The starting design is a nanobody directed at a ferredoxin from a Halobacteriovoraceae bacterium. It has no reliably modelled position on this target, so its contacts are unknown. Every structure here, and every verdict on binding, comes from computation rather than measurement.

Target sequence: MQKEKRDVKQHLFICGNIKEQGECCGAKNSPQLVAELKKKLKENKLYQEIKVSRSSCLGPCSQGISAVHFPSNELFTHIKADDVDELYELLVNRMALNVDSEDS

Starting nanobody: QVQLAETGGGLVQPGGARTLSCAASESIRRLLYSGWYRQAPGKPRELVAEINMVDKTDYGDSLKGRFTISRDNAANTVNLQMNNLAPEDTALYYCNAIRVPSHREYNYWGQGTQVTVSS

Co-folded model of the target and the binder:
């Protein structure tokens, strides 16, 4: 096993869990949310720095679409598929704030 | 609110070189995009060069190779090196920035600096 530090500034993991029983957090729409966020990041050439990935269950599946953000380790809940622009703006704003925190 | 100030314009002989500088009132590292546009009399404004917050660049048609955009984080400037200037490069050059992300404030413009290439 080898360990390396990733050269990724932010990673958002969005629950894409699909359950046959129905009470999944947003399973019908979370893949679309992930795809649209990836598209926006790639169009602005930010995807090497900001990753968005679909994940399995992140814990609170009963409160809408859930996501976990790194490096902040924050949990987002009650996300709607329509929140693409809000999430995109949050990630890009966090990139600007991270730049400031790299002072010497 | 980002304030932008251009310097480096003036009269240049054909074949000459010029560097334009754009000083920003806040850290250029916070700008999603910054760049240079130009407008000649009677023509629409056009992209010259842009650079994003991770130093990826894009250039107007046929300008790559002659023009180079860069960021100088120490001086907090966005610079445009222009080489082999010709009369068709005569224009008012504007610094532009897109601040991350305001629904209302994603375009800021400087006042412009004139570059004139004599014949």
């Amino acid at each position: 096993m080898q360990k390396e530090k990733r050269d990724v500034k932010q990673h958002l993991f969005i629950c894409g869990n699909i359950k046959e029983q129905g009470e999944c957090c947003g399973a019908k729409n979370s893949p679309q949310l992930v795809a649209e966020l990836k598209k926006k990041l790639k169009e602005n050439k930010l995807y090497q720095e900001i990753k968005v990935s679909r994940s399995s269950c992140l814990g609170p599946c009963s409160q809408g679409i859930s996501a976990v953000h790194f490096p902040s380790n924050e949990l987002f809940t009650h996300i709607k598929a329509d929140d693409v622009d809000e999430l995109y703006e949050l990630l890009v704003n966090r990139m600007a704030l991270n730049v400031d925190s790299e002072d010497s | 609110q980002v304030q932008l100030a251009e310097t480096g314009g003036g009269l240049v002989q054909p074949g000459g070189a010029r560097t334009l500088s754009c000083a920003a009132s806040e850290s250029i590292r916070r700008l999603l995009y910054s760049g240079w546009y130009r407008q000649a009399p009677g023509k629409p404004r056009e992209l010259v060069a842009e650079i994003n917050m991770v130093d990826k660049t894009d250039y107007g048609d046929s300008l790559k190779g002659r023009f180079t955009i860069s960021r100088d984080n120490a001086a907090n400037t966005v610079n445009l090196q222009m080489n082999n200037l010709a009369p068709e490069d005569t224009a008012l050059y504007y610094c532009n920035a897109i601040r991350v992300p305001s629904h209302r404030e994603y375009n800021y413009w400087g006042q412009g600096t004139q570059v004139t290439v004599s014949s």

Numbering is sequential along each chain. Substitutions belong to the binder and lie in its binding loops, CDR1 to CDR3. Each design is built on and compared with the working design, the best so far.

Problem: R29L and Y33L put leucines in CDR1, where neither old residue has a known contact. Is it correct to say that this design outperforms the start?

Solution: No, it is predicted to underperform. Losing a charge and an aromatic ring leaves the pose unresolved.

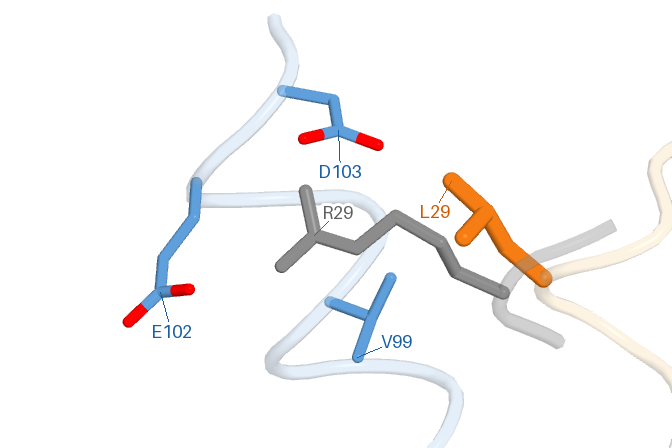
R29L near target Val99, Glu102 and Asp103, with the old side chain gray, the new one orange and target residues blue. Only one of the repeated predictions is pictured each time, with dashes for its possible hydrogen bonds; only those that persist from model to model count as bonds in the text.

Problem: If the binder carried R29Y (CDR1), M53L and V54I (CDR2) and H103G (CDR3), all at sites without established partners, would binding get stronger?

Solution: No, it is expected to weaken. With placement still uncertain, no substitution can be singled out.

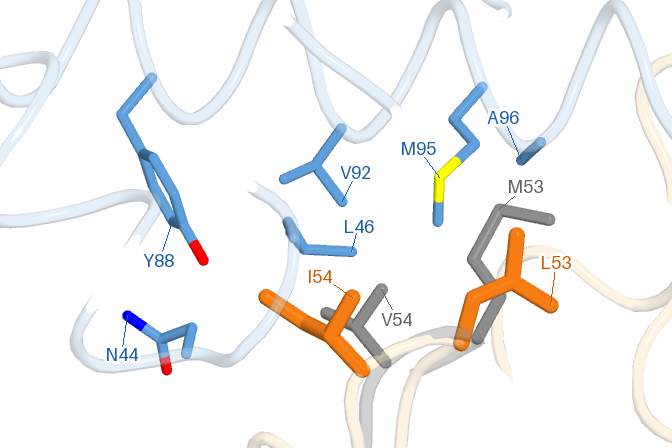
V54I and M53L near target Leu46, Val92 and Met95, with the old binder overlaid on the new pose.

Problem: N52D adds a charge and V54Y a ring to the unplaced CDR2. Does this design bind more tightly or more loosely?

Solution: More loosely, the prediction says. No dependable contacts emerge to explain it.

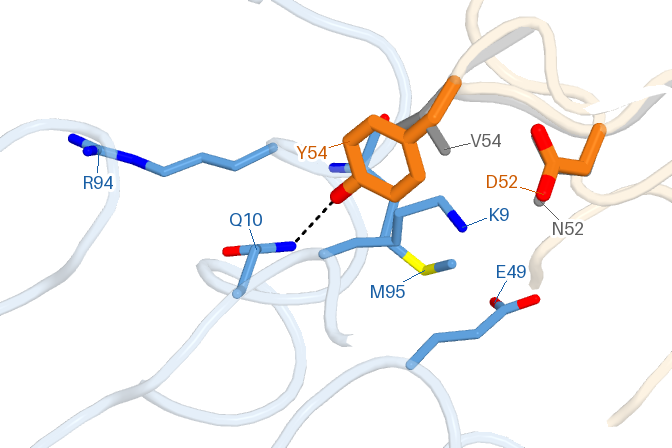
V54Y and N52D near target Glu49, Arg94 and Met95, with the old binder overlaid on the new pose.

Problem: How would you describe the impact of S27N, R30L and L32Y in CDR1 with N52A in CDR2, none replacing a known contact?

Solution: Negative, most likely. The modelled binder still finds no definite seat.

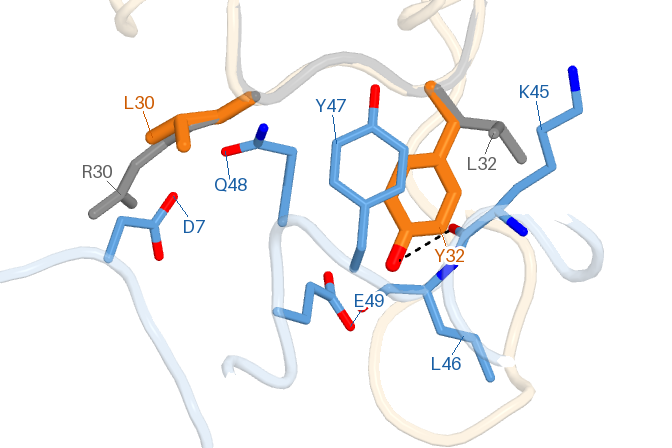
L32Y and R30L near target Lys45, Leu46 and Tyr47, with the old binder overlaid on the new pose.

Problem: Would S27H (CDR1) and V100I (CDR3), which enlarge side chains with no assigned partners, make the binder better?

Solution: Probably not; predicted binding looks about the same. The pose stays doubtful, and the start remains the working design.

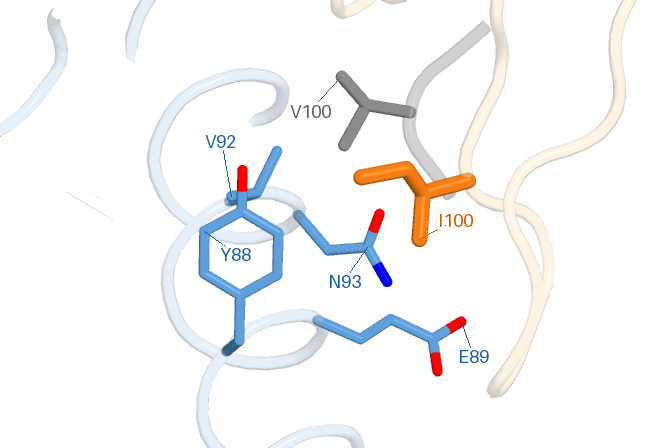
V100I near target Tyr88, Glu89 and Val92.

Problem: Is binding enhanced by V54I alone, which adds a carbon to a CDR2 side chain of unknown surroundings?

Solution: No, computed binding is diminished. No clear pose results, but all the designs that enlarge Val54 fare worse, suggesting limited room.

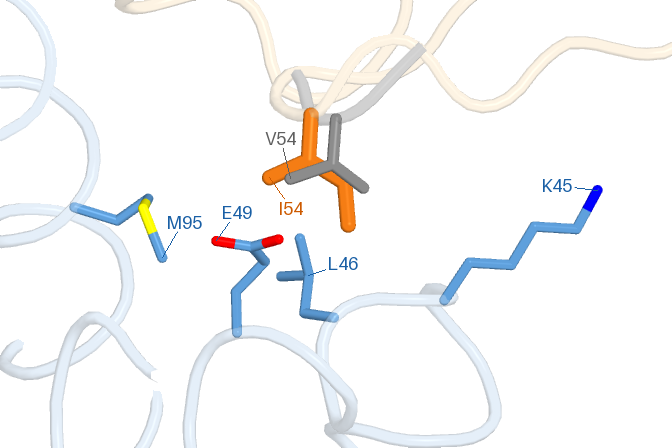
V54I near target Leu46, Glu49 and Met95.

Problem: R30M and Y33L replace CDR1 residues of undetermined role with nonpolar ones. Does this design outperform the working design?

Solution: No, it is predicted to underperform and remains unplaced. Both designs with Leu33 fall behind, though neither isolates it.

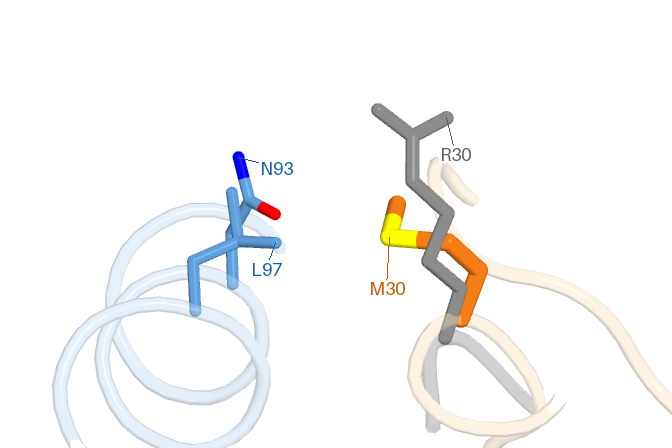
R30M near target Asn93 and Leu97, with the old binder overlaid on the new pose.

Problem: With R30A and L32Q (CDR1), T57S (CDR2) and V100P (CDR3), where the old contacts are unknown, would binding get stronger?

Solution: No, it is expected to weaken. Proline restricts the backbone and glutamine adds polarity, but without a trustworthy pose the cause stays open.

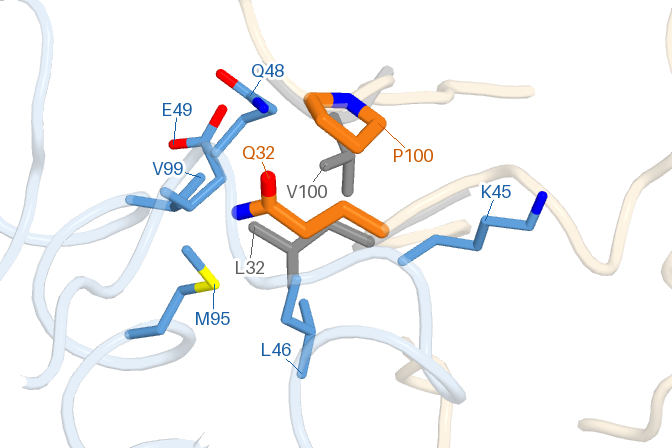
L32Q and V100P near target Lys45, Leu46 and Met95, with the old binder overlaid on the new pose.

Problem: N52H exchanges a CDR2 amide with no identified partner for a ring. Is binding tighter or looser?

Solution: Looser, as modelled. The pose is unsettled, but this lone substitution suggests that histidine cannot stand in for Asn52.

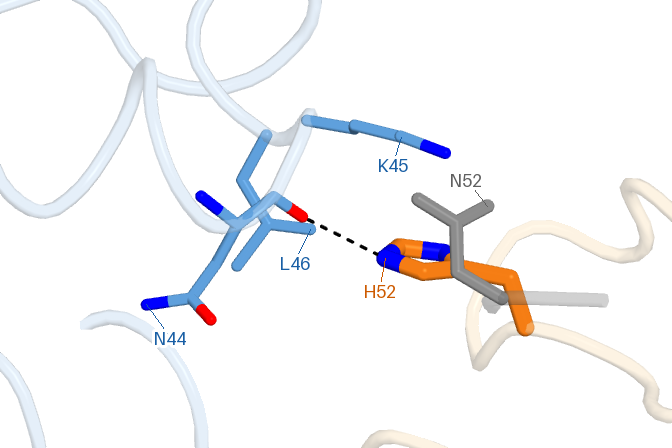
N52H near target Asn44, Lys45 and Leu46.

Problem: What is the impact of L32H in CDR1, where the leucine has no established contact?

Solution: Negative, by prediction, and again without a firm pose. Histidine, glutamine and tyrosine all appear in poorer designs, so this position may prefer a purely nonpolar side chain.

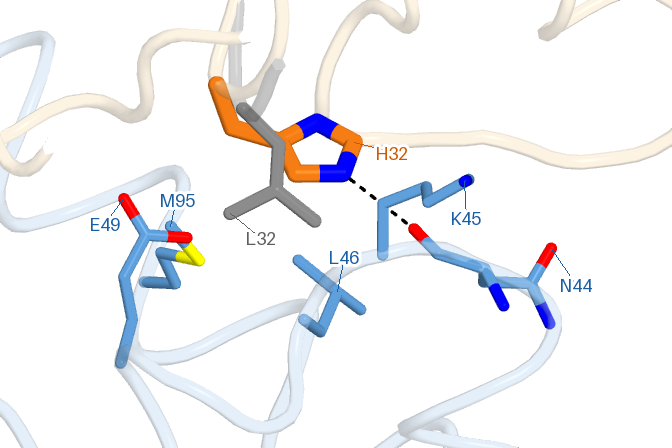
L32H near target Asn44, Leu46 and Met95, with the old binder overlaid on the new pose.

Problem: Would N52D and K56N, which make the unplaced CDR2 more negative, improve the binder?

Solution: Probably not; predicted binding looks worse. There is no credible interface to show which substitution is responsible.

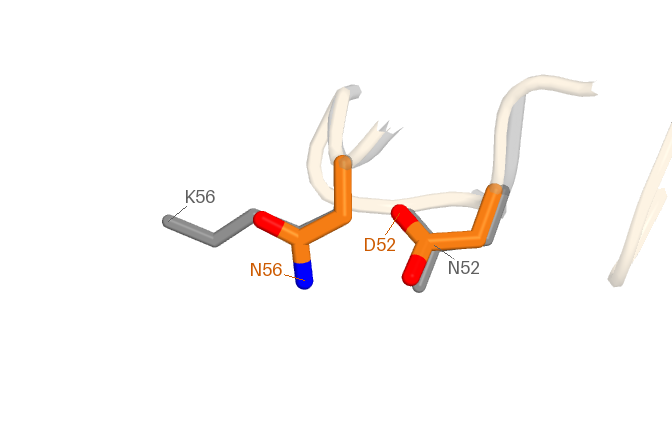
N52D and K56N, with the old binder overlaid on the new pose and no target residue close enough to draw.

Problem: Is binding enhanced by Y33W, which enlarges a CDR1 ring with no known partner?

Solution: Yes, predicted binding is greatly enhanced, and a defined pose appears. Trp33 hydrogen-bonds to target Asn44 and rests against both it and Lys45. The indole offers a broad face and an NH donor, which plausibly anchor the loop better than tyrosine or leucine can. This becomes the working design.

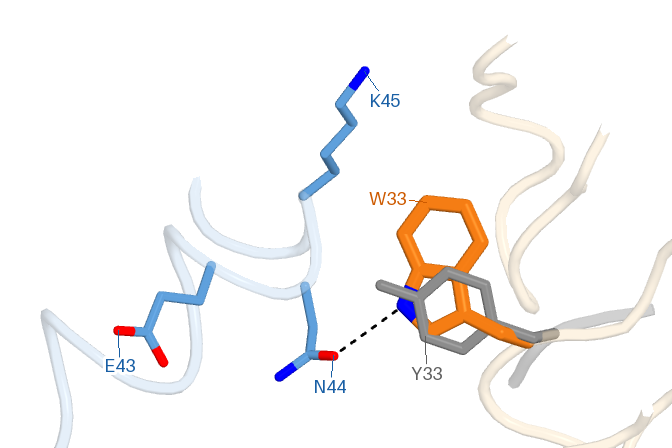
Y33W near target Glu43, Asn44 and Lys45.

Problem: Arg30 in CDR1 only grazes target Ala96. Does the R30F design outperform the working design?

Solution: No, predicted performance is on par. Phe30 lies against Ala96, but an alanine probably offers too little surface to matter. Arg30 stays.

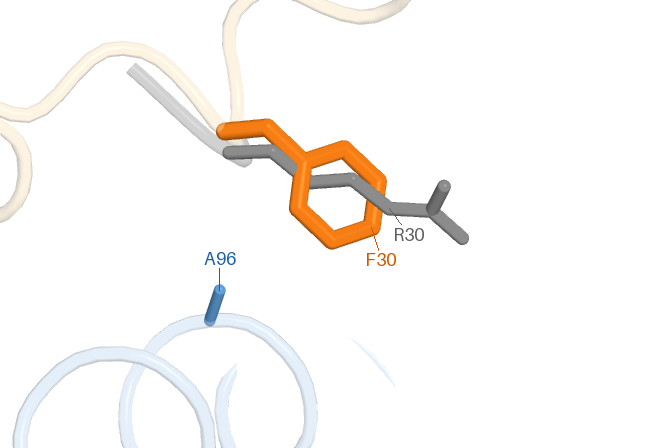
R30F near target Ala96.

Problem: Met53 in CDR2 contacts target Leu46, Val92, Met95 and Ala96, while Pro101 in CDR3 brushes target Glu89. Would M53I with P101F strengthen binding?

Solution: Yes, it is predicted to get stronger, and both are kept. Ile53 retains only Met95, and Phe101 still just brushes Glu89. Elsewhere, binder Leu32 now meets target Val92, and binder His103 meets target Asp85 and Glu86. The gain may come from the loops reseating, though neither substitution can take the credit alone.

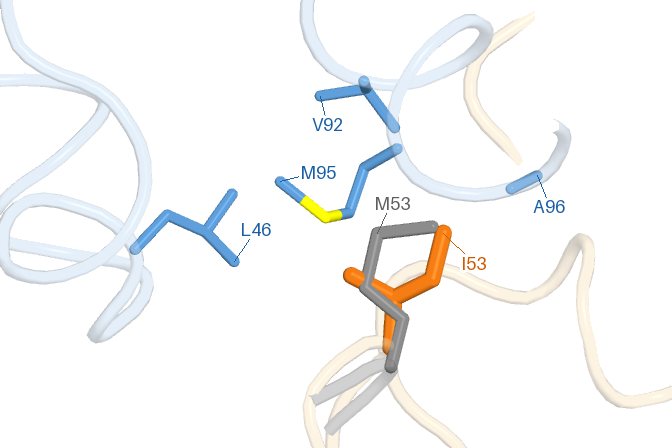
M53I near target Leu46, Val92, Met95 and Ala96.

Problem: Consider R30F, D55N, H103R and N107T together. Arg30 skims target Ala96, and Asp55 (CDR2) and Asn107 (CDR3) have no lasting contact. His103 (CDR3) rests on target Asp85 and Glu86 and hydrogen-bonds to Glu89 through backbone and side chain. Is binding tighter or looser?

Solution: Tighter, as computed, and all four carry forward. Phe30 covers Ala96, while Asn55 and Thr107 stay clear of the target. Arg103 keeps only the Glu86 contact and the backbone bond to Glu89, and binder Val100 gains target Tyr88. A more positive binder may suit this acidic stretch, although Arg103 forms no salt bridge and no substitution is shown to be the cause.

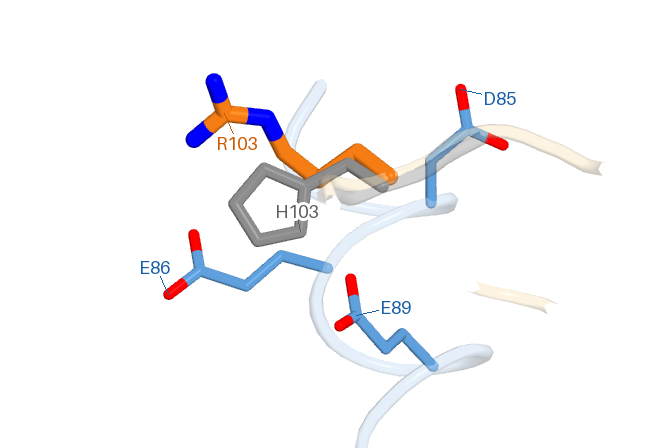
H103R near target Asp85, Glu86 and Glu89.

Problem: Arg29 in CDR1 forms a salt bridge with target Asp100, and Phe101 hardly reaches target Glu89. How would you describe the impact of R29Y with F101L?

Solution: Negative, according to the prediction. Tyr29 leans on target Ala96, and Leu101 stays marginal. The lost charge pair is the likelier cause, consistent with the other designs that give up Arg29.

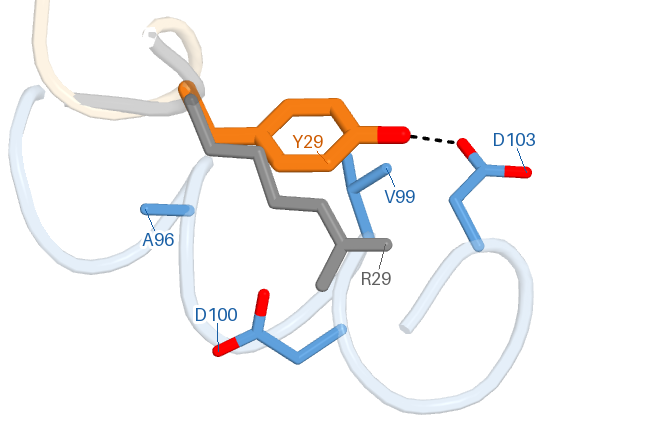
R29Y near target Ala96, Val99 and Asp100.

Problem: In CDR2, Ile53 now sits on target Val92 and Met95. Lys56 lies along target Lys45, hydrogen-bonds to its backbone and to Gln48, and pairs with Glu49. In CDR3, Phe101 grazes target Glu89 and Ser102 makes a backbone hydrogen bond to it. Would I53L, K56T, F101T and S102T make the binder better?

Solution: Probably not; predicted binding looks far worse. Thr56 keeps only the packing against Lys45, and Leu53 trades Val92 for Leu46. Thr101 stays peripheral, while Thr102 adds a hydrogen bond to Glu89. Binder Leu32 loses Val92, and binder Arg103 loses target Glu86 and Glu89. A short, neutral threonine cannot sustain the polar network of Lys56, which may explain part of the drop.

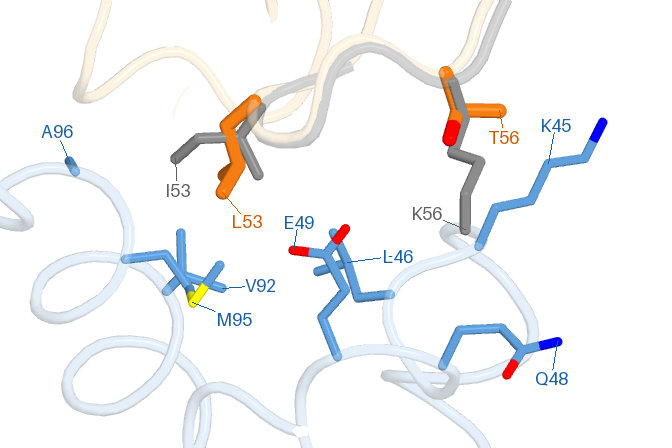
I53L and K56T near target Lys45, Gln48, Glu49, Val92 and Met95.

Problem: Asn52 in CDR2 hydrogen-bonds to the backbone of target Asn44 and Lys45. Is binding enhanced by N52S?

Solution: No, modelled binding is diminished. Ser52 holds no stable contact, and binder Lys56 stops packing against Lys45. Asparagine's reach and neutral amide seem to matter, since aspartate, alanine and histidine here also appear only in poorer designs.

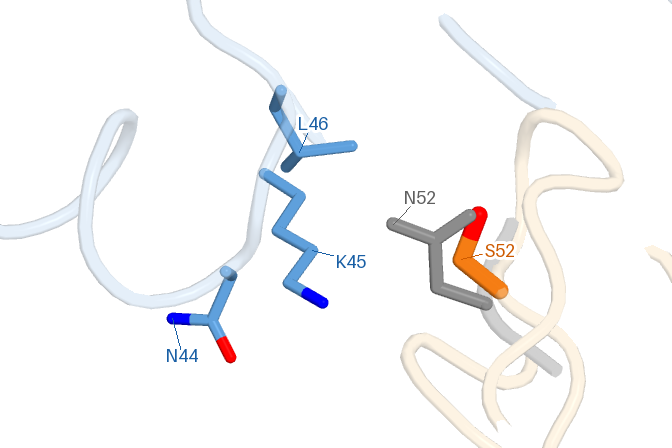
N52S near target Asn44, Lys45 and Leu46.

Problem: Binder Phe30 contacts target Ala96, and Ile53 contacts Val92 and Met95. Binder Val100 rests on target Tyr88 and Glu89, while Arg103 touches Glu86 and bonds through its backbone to Glu89. Does a design with F30T, I53F, V100R and R103V outperform the working design?

Solution: No, it is predicted to underperform badly, and the defined pose is lost. Bulk at 53 and charge at 100 may disrupt close packing, but the four effects cannot be separated.

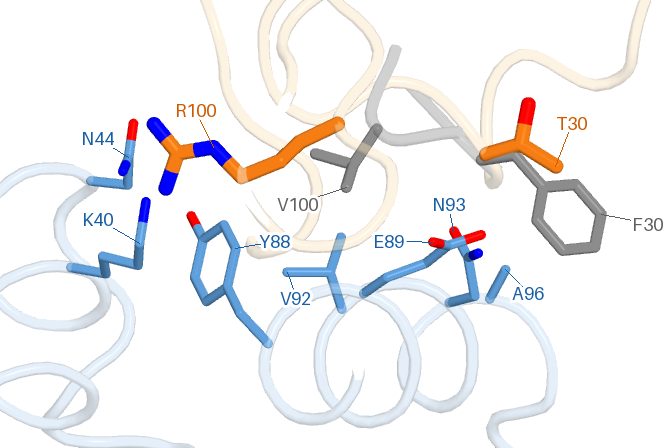
V100R and F30T near target Tyr88, Glu89, Val92 and Ala96, with the variant overlaid on the earlier pose.

The best design overall carries R30F, Y33W, M53I, D55N, P101F, H103R and N107T. It is predicted to bind far better than the start, through a confidently modelled interface.

Final sequence: QVQLAETGGGLVQPGGARTLSCAASESIRFLLWSGWYRQAPGKPRELVAEINIVNKTDYGDSLKGRFTISRDNAANTVNLQMNNLAPEDTALYYCNAIRVFSRREYTYWGQGTQVTVSS

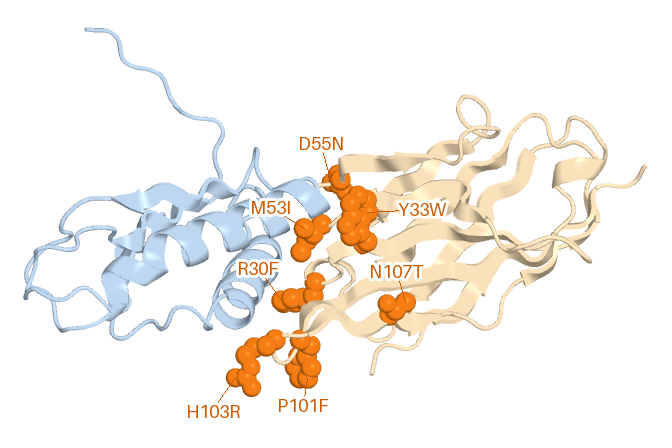
The final complex, with the target pale blue, the binder pale orange and side chains that differ from the start as orange spheres.

Against the target's stretch from Asn44 to Glu49, the predictions favor tryptophan at binder position 33, the clearest single gain, and asparagine at 52 to bond with the backbone. Binder Lys56 and Asp58 supply opposite charges for target Glu49 and Lys45, and a compact Val54 fits against target Leu46 and Glu49.

Along the target helix bearing Tyr88, Val92 and Met95, they favor moderately sized nonpolar side chains: binder Leu32, Ile53 and Val100. The backbone of binder Ser102 and Arg103 holds target Glu89, and binder Arg29 pairs with target Asp100. Position 30 accepts arginine or phenylalanine about equally.

The predictions argue against replacing Asn52, enlarging Val54 or making position 32 polar. Less directly, they also discourage leucine at 33 and removing the positive charges at 29 and 56.